# Mutating a nanobody against a thioredoxin family protein

The target is a thioredoxin family protein from Streptomyces vinaceus.

Target sequence: MTNYLLFTSTTCGPCKFAKPTIHRVAIEKDVSVDDVVFQEAEGDSMFEVYEVSMVPTLMAIGEDDKEIERLVGKFTASAIGEFMEKTK

Starting nanobody, numbered sequentially like the target: QVQLQESGGGLEQPGGSLRLSCATSGVTSDIHVIGWYRQAPGKQRELVATFIGRRRIYYADFVEGRFTISRDNAKNTVYLQMNGLRPEDTAVYYCHAAVRDRAERIFLDYWGQGTQVTVSS

All structures and binding outcomes here are predictions, with no experimental measurements behind them.

## Candidate 1: I52->R and I106->L

Q: Are I52->R and I106->L a gain-of-affinity pair of mutations in the binder?

A: No, they reduce predicted affinity. In CDR2, R52 keeps isoleucine's packing against target V49 and Y50 and adds a salt bridge to target D65. However, binder R54 and R56 lose their hydrogen bonds to D65, so the new arginine may simply displace its neighbours. In CDR3, L106 rests against target D35. The starting design remains the parent sequence.

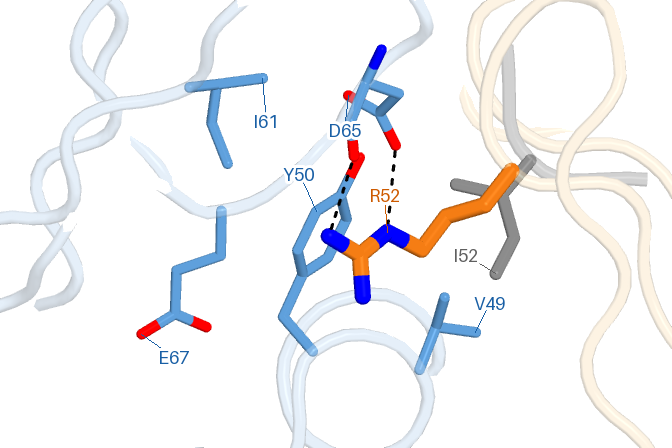
I52->R, with the old side chain gray, the new one orange, and target residues including V49, Y50 and D65 blue. The close-ups each come from a single predicted structure, whose polar contacts are dashed; a bond that most other predictions lack is treated as absent in the text.

## Candidate 2: H32->M, V33->N and G53->Y

Q: Is this binder improved by H32->M, V33->N and G53->Y?

A: It appears not; predicted binding worsens sharply. In the parent sequence, H32 of CDR1 hydrogen-bonds to target Y50, a role methionine is poorly suited to. Asparagine puts a polar group near target M46 and V49, and tyrosine adds bulk near target D65. No reliable complex emerges, so any of these could be responsible.

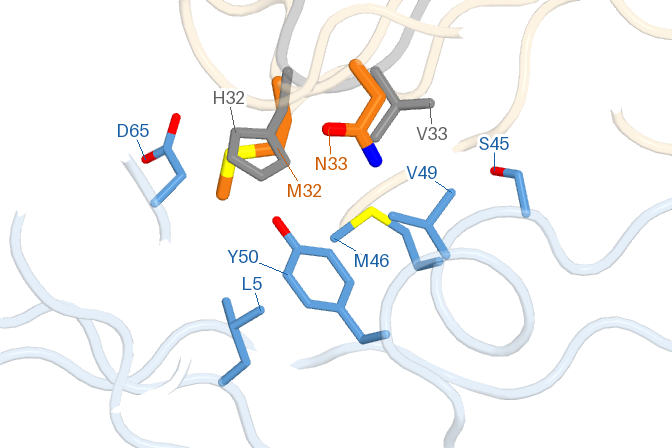
H32->M and V33->N, with target S45, M46, V49, Y50 and D65.

## Candidate 3: V33->I, R105->T and I106->L

Q: Would V33->I, R105->T and I106->L help or hurt the interaction with the target?

A: Neither, really, in the prediction. I33 packs against target M46 and V49, which valine only grazes, and L106 meets target V37. Meanwhile, T105 loses arginine's hydrogen bonds to target S32 and D35. Gains and losses may cancel, and the parent sequence stays.

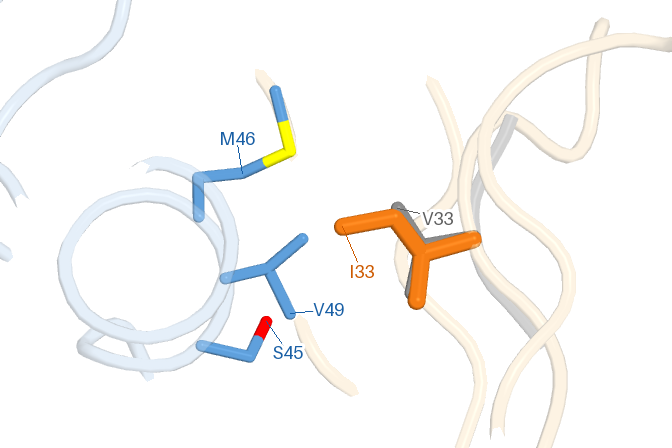
V33->I, with target S45, M46 and V49.

## Candidate 4: R56->T and F107->L

Q: Will the target be bound less tightly after R56->T and F107->L?

A: Yes, less tightly, as modelled. F107 in CDR3 covers target L5, D34, V36 and M46, whereas the smaller leucine packs only against V36, though it keeps the backbone hydrogen bond to target D35. T56 loses arginine's bond to the target D65 backbone. Both shorter side chains plausibly leave useful surface uncovered.

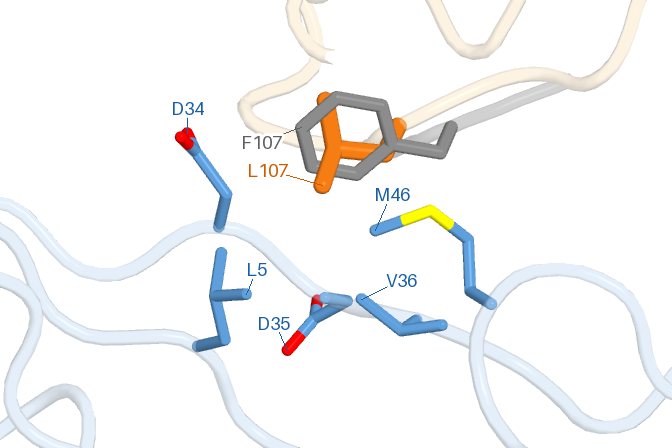
F107->L, with target L5, D34, D35, V36 and M46.

## Candidate 5: I52->R and R100->D

Q: Do I52->R and R100->D bring a gain of affinity?

A: No, predicted affinity falls steeply. R100 in CDR3 forms a salt bridge with target D34, and aspartate would turn that attraction into repulsion. R52 also brings charge beside target V49 and Y50. Without a dependable structure, these explanations remain inferences.

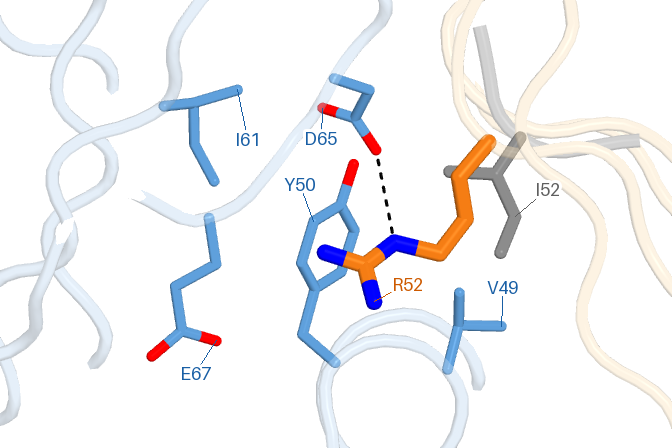
I52->R, with target V49, Y50, I61, D65 and E67.

## Candidate 6: I52->L and F107->Y

Q: Is the binder improved by I52->L and F107->Y?

A: It appears not; computed binding worsens. L52 still lies against target V49 and Y50, and Y107 keeps phenylalanine's contacts while adding a backbone hydrogen bond to target Q39. In the binder framework, Y37 loses its bond to target E48 and W111 leaves target G43. The contacts at the mutated positions do not explain the decline.

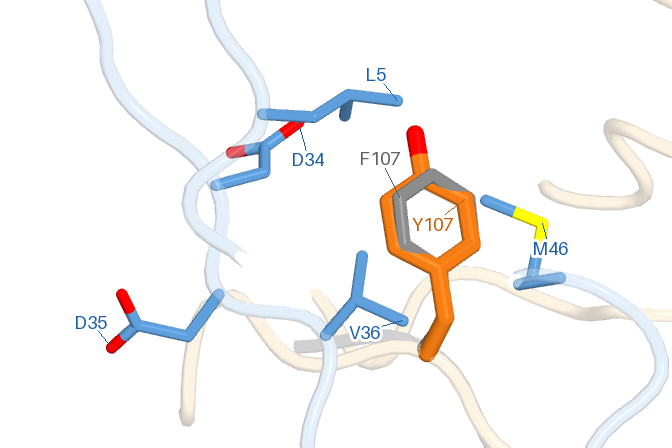
F107->Y, with target L5, D34, V36 and M46.

## Candidate 7: I52->M and F107->W

Q: Would I52->M and F107->W help or hurt the interaction?

A: Hurt, and badly, by prediction. Tryptophan may be too large for the space phenylalanine occupies among target L5, V36 and M46, while methionine is a more flexible partner for target V49 and Y50. The binder cannot be placed with confidence, so neither idea is confirmed.

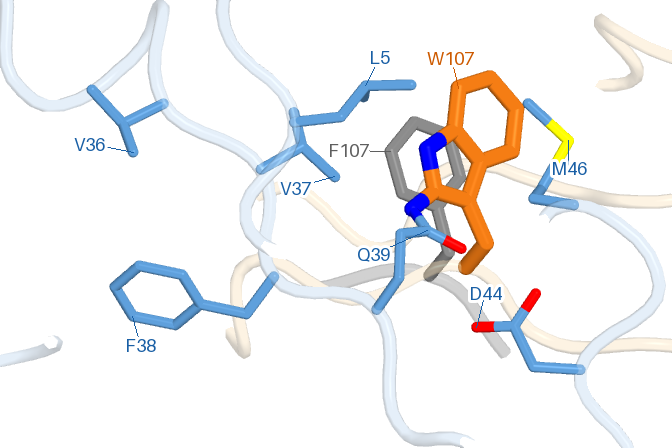
F107->W, with target L5, V36, Q39 and M46.

## Candidate 8: H96->F, A98->S and D109->M

Q: Will the target be held less tightly after H96->F, A98->S and D109->M?

A: Yes, far less tightly, according to the prediction. H96 and D109 in CDR3 both hydrogen-bond to S45 on a target helix, and their nonpolar replacements would give up those bonds. Serine adds a hydroxyl where alanine meets target M46. Mismatched polarity is a likely cause, though the bound arrangement is uncertain.

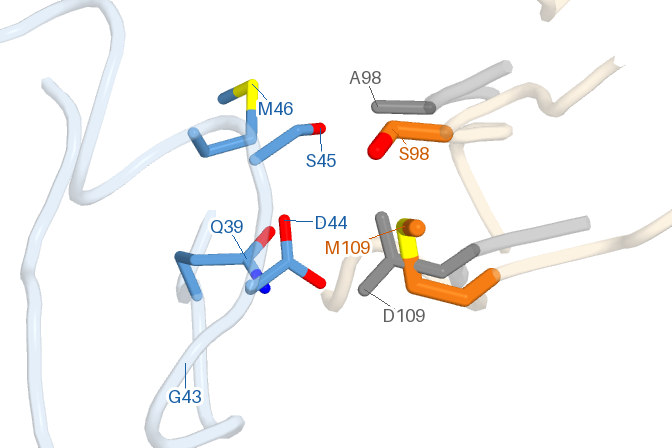
D109->M and A98->S, with target D44, S45 and M46.

## Candidate 9: I52->N, R100->Y and I106->H

Q: Is the combination of I52->N, R100->Y and I106->H a gain for affinity?

A: No, it greatly reduces predicted affinity, and no trustworthy complex results. Asparagine probably suits target V49 and Y50 less well than isoleucine does, and tyrosine cannot reproduce arginine's salt bridge to target D34. Binder I106 only brushes target D35 and V37, so its replacement is harder to judge.

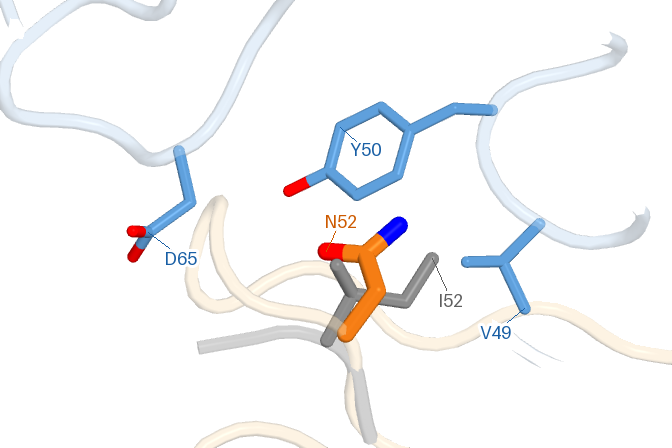
I52->N laid onto the parent sequence's pose, with target V49, Y50 and D65.

## Candidate 10: H32->M and R56->Y

Q: Do H32->M and R56->Y improve this binder?

A: It appears not; expected binding is much weaker. The mutations remove the histidine that bonds to target Y50 and the arginine that bonds to the target D65 backbone. Losing both may loosen this side of the interface, but the modelled complex is too uncertain to tell.

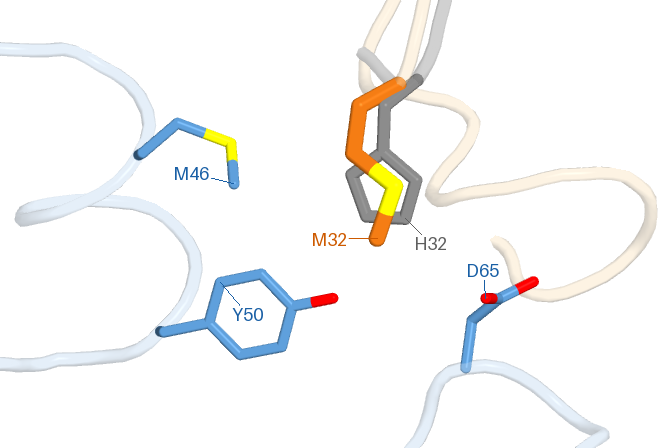
H32->M, with target M46, Y50 and D65.

## Candidate 11: R56->W and A98->D

Q: Would R56->W and A98->D help or hurt binding to the target?

A: Hurt, as computed. W56 spreads across target V49, Y50, D65 and K66 but lacks arginine's hydrogen bond. D98 keeps alanine's contact with target M46 and gains a bond to target S45, yet sits close to the negative target D44. That repulsion, or the lost bond, may outweigh the added packing.

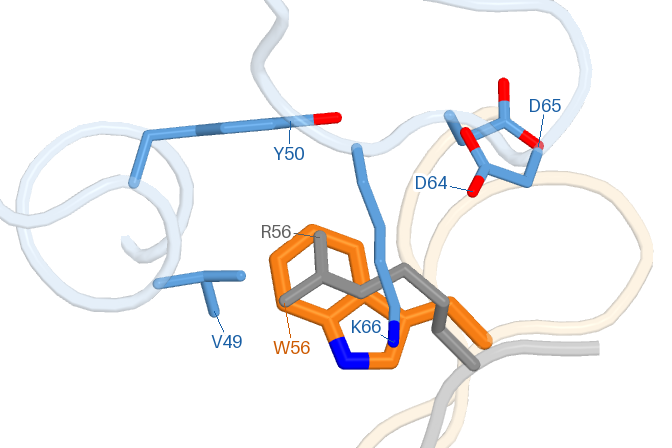
R56->W, with target V49, Y50, D65 and K66.

## Candidate 12: I52->M and R105->I

Q: Will the target be bound less tightly after I52->M and R105->I?

A: Yes, the prediction is for much looser binding. R105 hydrogen-bonds to target S32 and pairs its backbone with D35 on a target strand. Branched, nonpolar isoleucine might disturb this arrangement, and methionine might fit target V49 and Y50 less neatly. No credible structure is available to separate the effects.

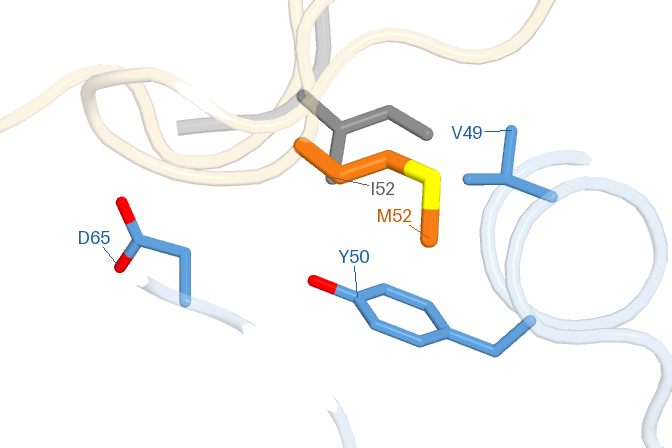
I52->M, with target V49, Y50 and D65.

## Candidate 13: H32->T, R54->K and R105->N

Q: Are H32->T, R54->K and R105->N a gain-of-affinity set?

A: No, computed affinity drops a long way, and the binder's placement is unresolved. Threonine may be too short to replace histidine against target M46 and Y50, and asparagine may miss target S32. Binder R54 bonds to target D65 through its backbone, which lysine could in principle also do.

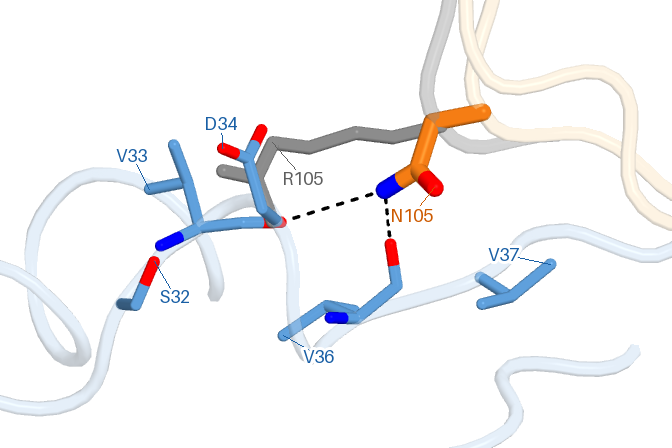
R105->N, with target S32, V33, D34, V36 and V37.

## Candidate 14: V33->L, I52->L and F107->Y

Q: Is this binder improved by V33->L, I52->L and F107->Y?

A: It appears so; predicted binding strengthens. L33 packs against target S45, M46 and V49, which valine scarcely reaches. L52 adds contact with target D65, and Y107 keeps phenylalanine's contacts.

Candidate 6 has the same mutations except V33->L and fares worse, so L33 makes the difference in this background, probably by filling space against the target helix. Isoleucine adds some of that packing in candidate 3 without a net gain, but alongside different mutations. Candidate 14 becomes the parent sequence.

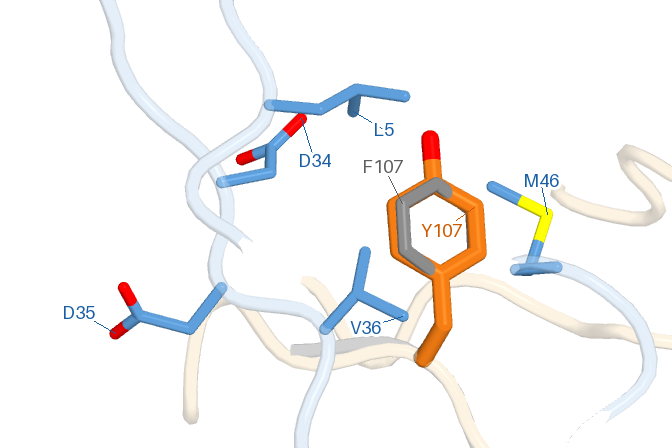
F107->Y, with target L5, D34, D35, V36 and M46.

## Candidate 15: G53->E and R56->G

Q: Would G53->E and R56->G help or hurt the interaction with the target?

A: Help, and by a large predicted margin. G56 gives up arginine's contacts along the target's D64 to K66 loop and forms a backbone-to-backbone hydrogen bond with D64. E53 gains a backbone bond to target D65, despite bringing two negative charges together.

Binder L52 shifts from target V49 and Y50 to K66, while binder H32 and T50 pick up packing against target Y50 and V49, respectively. Glycine's flexibility may let CDR2 settle differently against the target loop, although neither mutation is tested alone. Both are carried into the parent sequence.

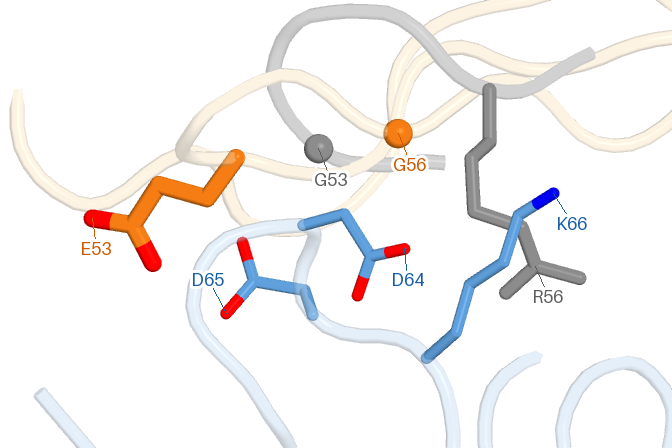
R56->G and G53->E, with target D64, D65 and K66.

## Candidate 16: Y107->F and D109->A

Q: Will the target be held less tightly after Y107->F and D109->A?

A: Yes, far less tightly, as modelled. F107 still covers target V36 and M46 but loses tyrosine's hydrogen bond to target D34. A109 loses aspartate's bonds to the side chain and backbone of target S45. These polar links probably matter, though their shares cannot be separated.

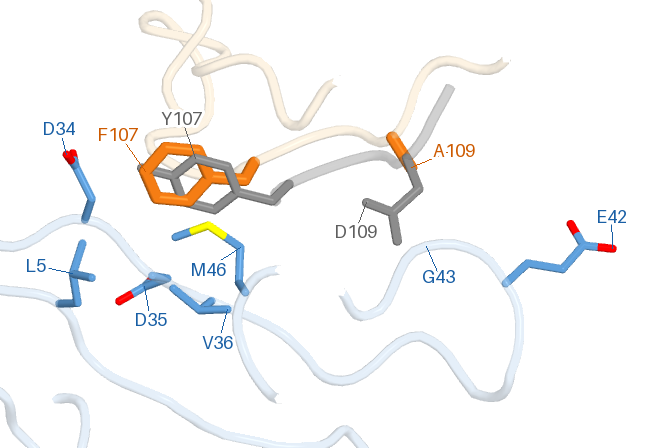
Y107->F and D109->A, with target D34, V36, G43 and M46.

## Candidate 17: L33->V, L52->H and R100->K

Q: Do L33->V, L52->H and R100->K give a gain of affinity?

A: No, predicted affinity is much lower. Valine would undo leucine's reach to target S45, M46 and V49. Histidine changes the shape presented to target D65 and K66, and lysine keeps the charge but may fit target D34 less well than arginine. No convincing complex is obtained to check these ideas.

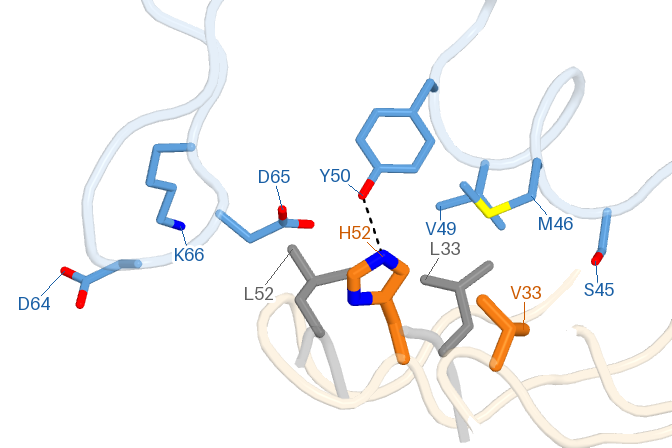
L52->H and L33->V, with target S45, M46, V49, D65 and K66.

## Candidate 18: H32->Q and R55->K

Q: Is the binder improved by H32->Q and R55->K?

A: It appears not; modelled binding worsens greatly. Q32 keeps contact with target M46 but loses target Y50 and D65. K55 loses arginine's salt bridge to target E63. Binder E53 and G56 also lose their existing backbone bonds, although K55 and G56 form new ones to target D65. Similar polarity or charge seems insufficient to preserve the fit.

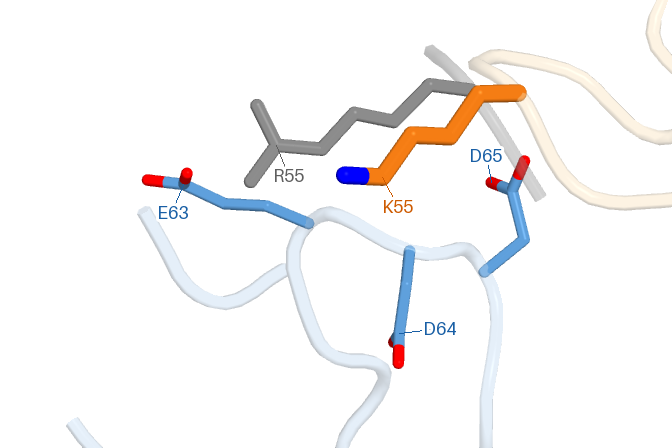
R55->K, with target E63, D64 and D65.

## Candidate 19: L33->E and Y58->K

Q: Would L33->E and Y58->K help or hurt the interaction?

A: Hurt, severely, in the prediction. Binder L33 and Y58, the latter in CDR2, both lie against target V49, and L33 also covers target M46. Charged side chains would probably be costly to bury on this nonpolar surface, though the new geometry is uncertain. The parent sequence is kept.

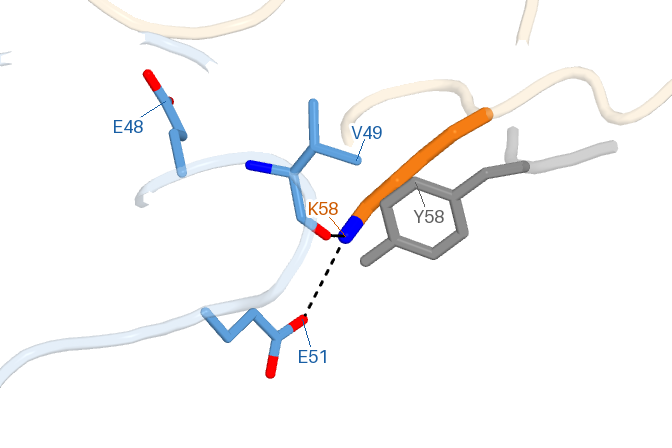
Y58->K, with target E48, V49 and E51.

## What the target wants from a binder

Candidate 15 is the best design overall and is predicted to bind far better than the start. It carries V33->L, I52->L, G53->E, R56->G and F107->Y.

Final sequence: QVQLQESGGGLEQPGGSLRLSCATSGVTSDIHLIGWYRQAPGKQRELVATFLERRGIYYADFVEGRFTISRDNAKNTVYLQMNGLRPEDTAVYYCHAAVRDRAERIYLDYWGQGTQVTVSS

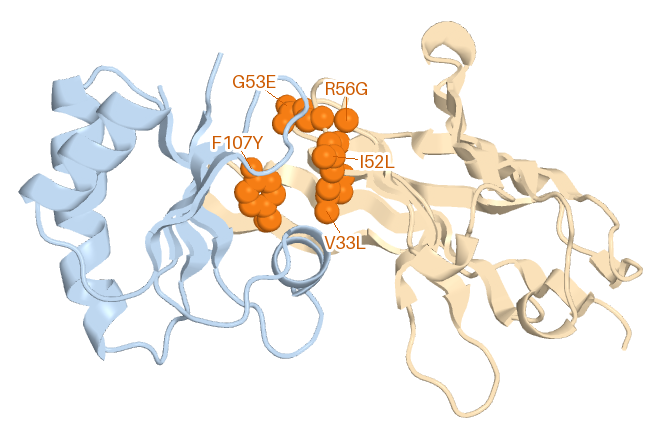
The whole final complex, with the target pale blue, the binder pale orange and the side chains that differ from the start as orange spheres.

On the target helix bearing S45, M46, V49 and Y50, the predictions favor nonpolar packing bordered by hydrogen bonds. Leucine at binder position 33 has the clearest support, with small A98 and aromatic Y58 covering more of that surface. Binder H32 bonds to target Y50, binder H96 and D109 to target S45, and framework Y37 to target E48.

Along the target strand from D34 to V37, they favor arginine at binder positions 100 and 105 and a single aromatic ring at 107, where tyrosine can also bond to target D34. At the target's acidic E63 to D65 loop, they favor binder R54 and R55 for salt bridges, with E53 and G56 together for backbone bonds and L52 packing alongside.

The predictions disfavor candidates with polar or charged residues at binder positions 33, 52 or 98, leucine or tryptophan at 107, or replacements for H32, R55, R100 or D109. Because every candidate carries several mutations, these preferences are firmer for the combinations than for any single residue.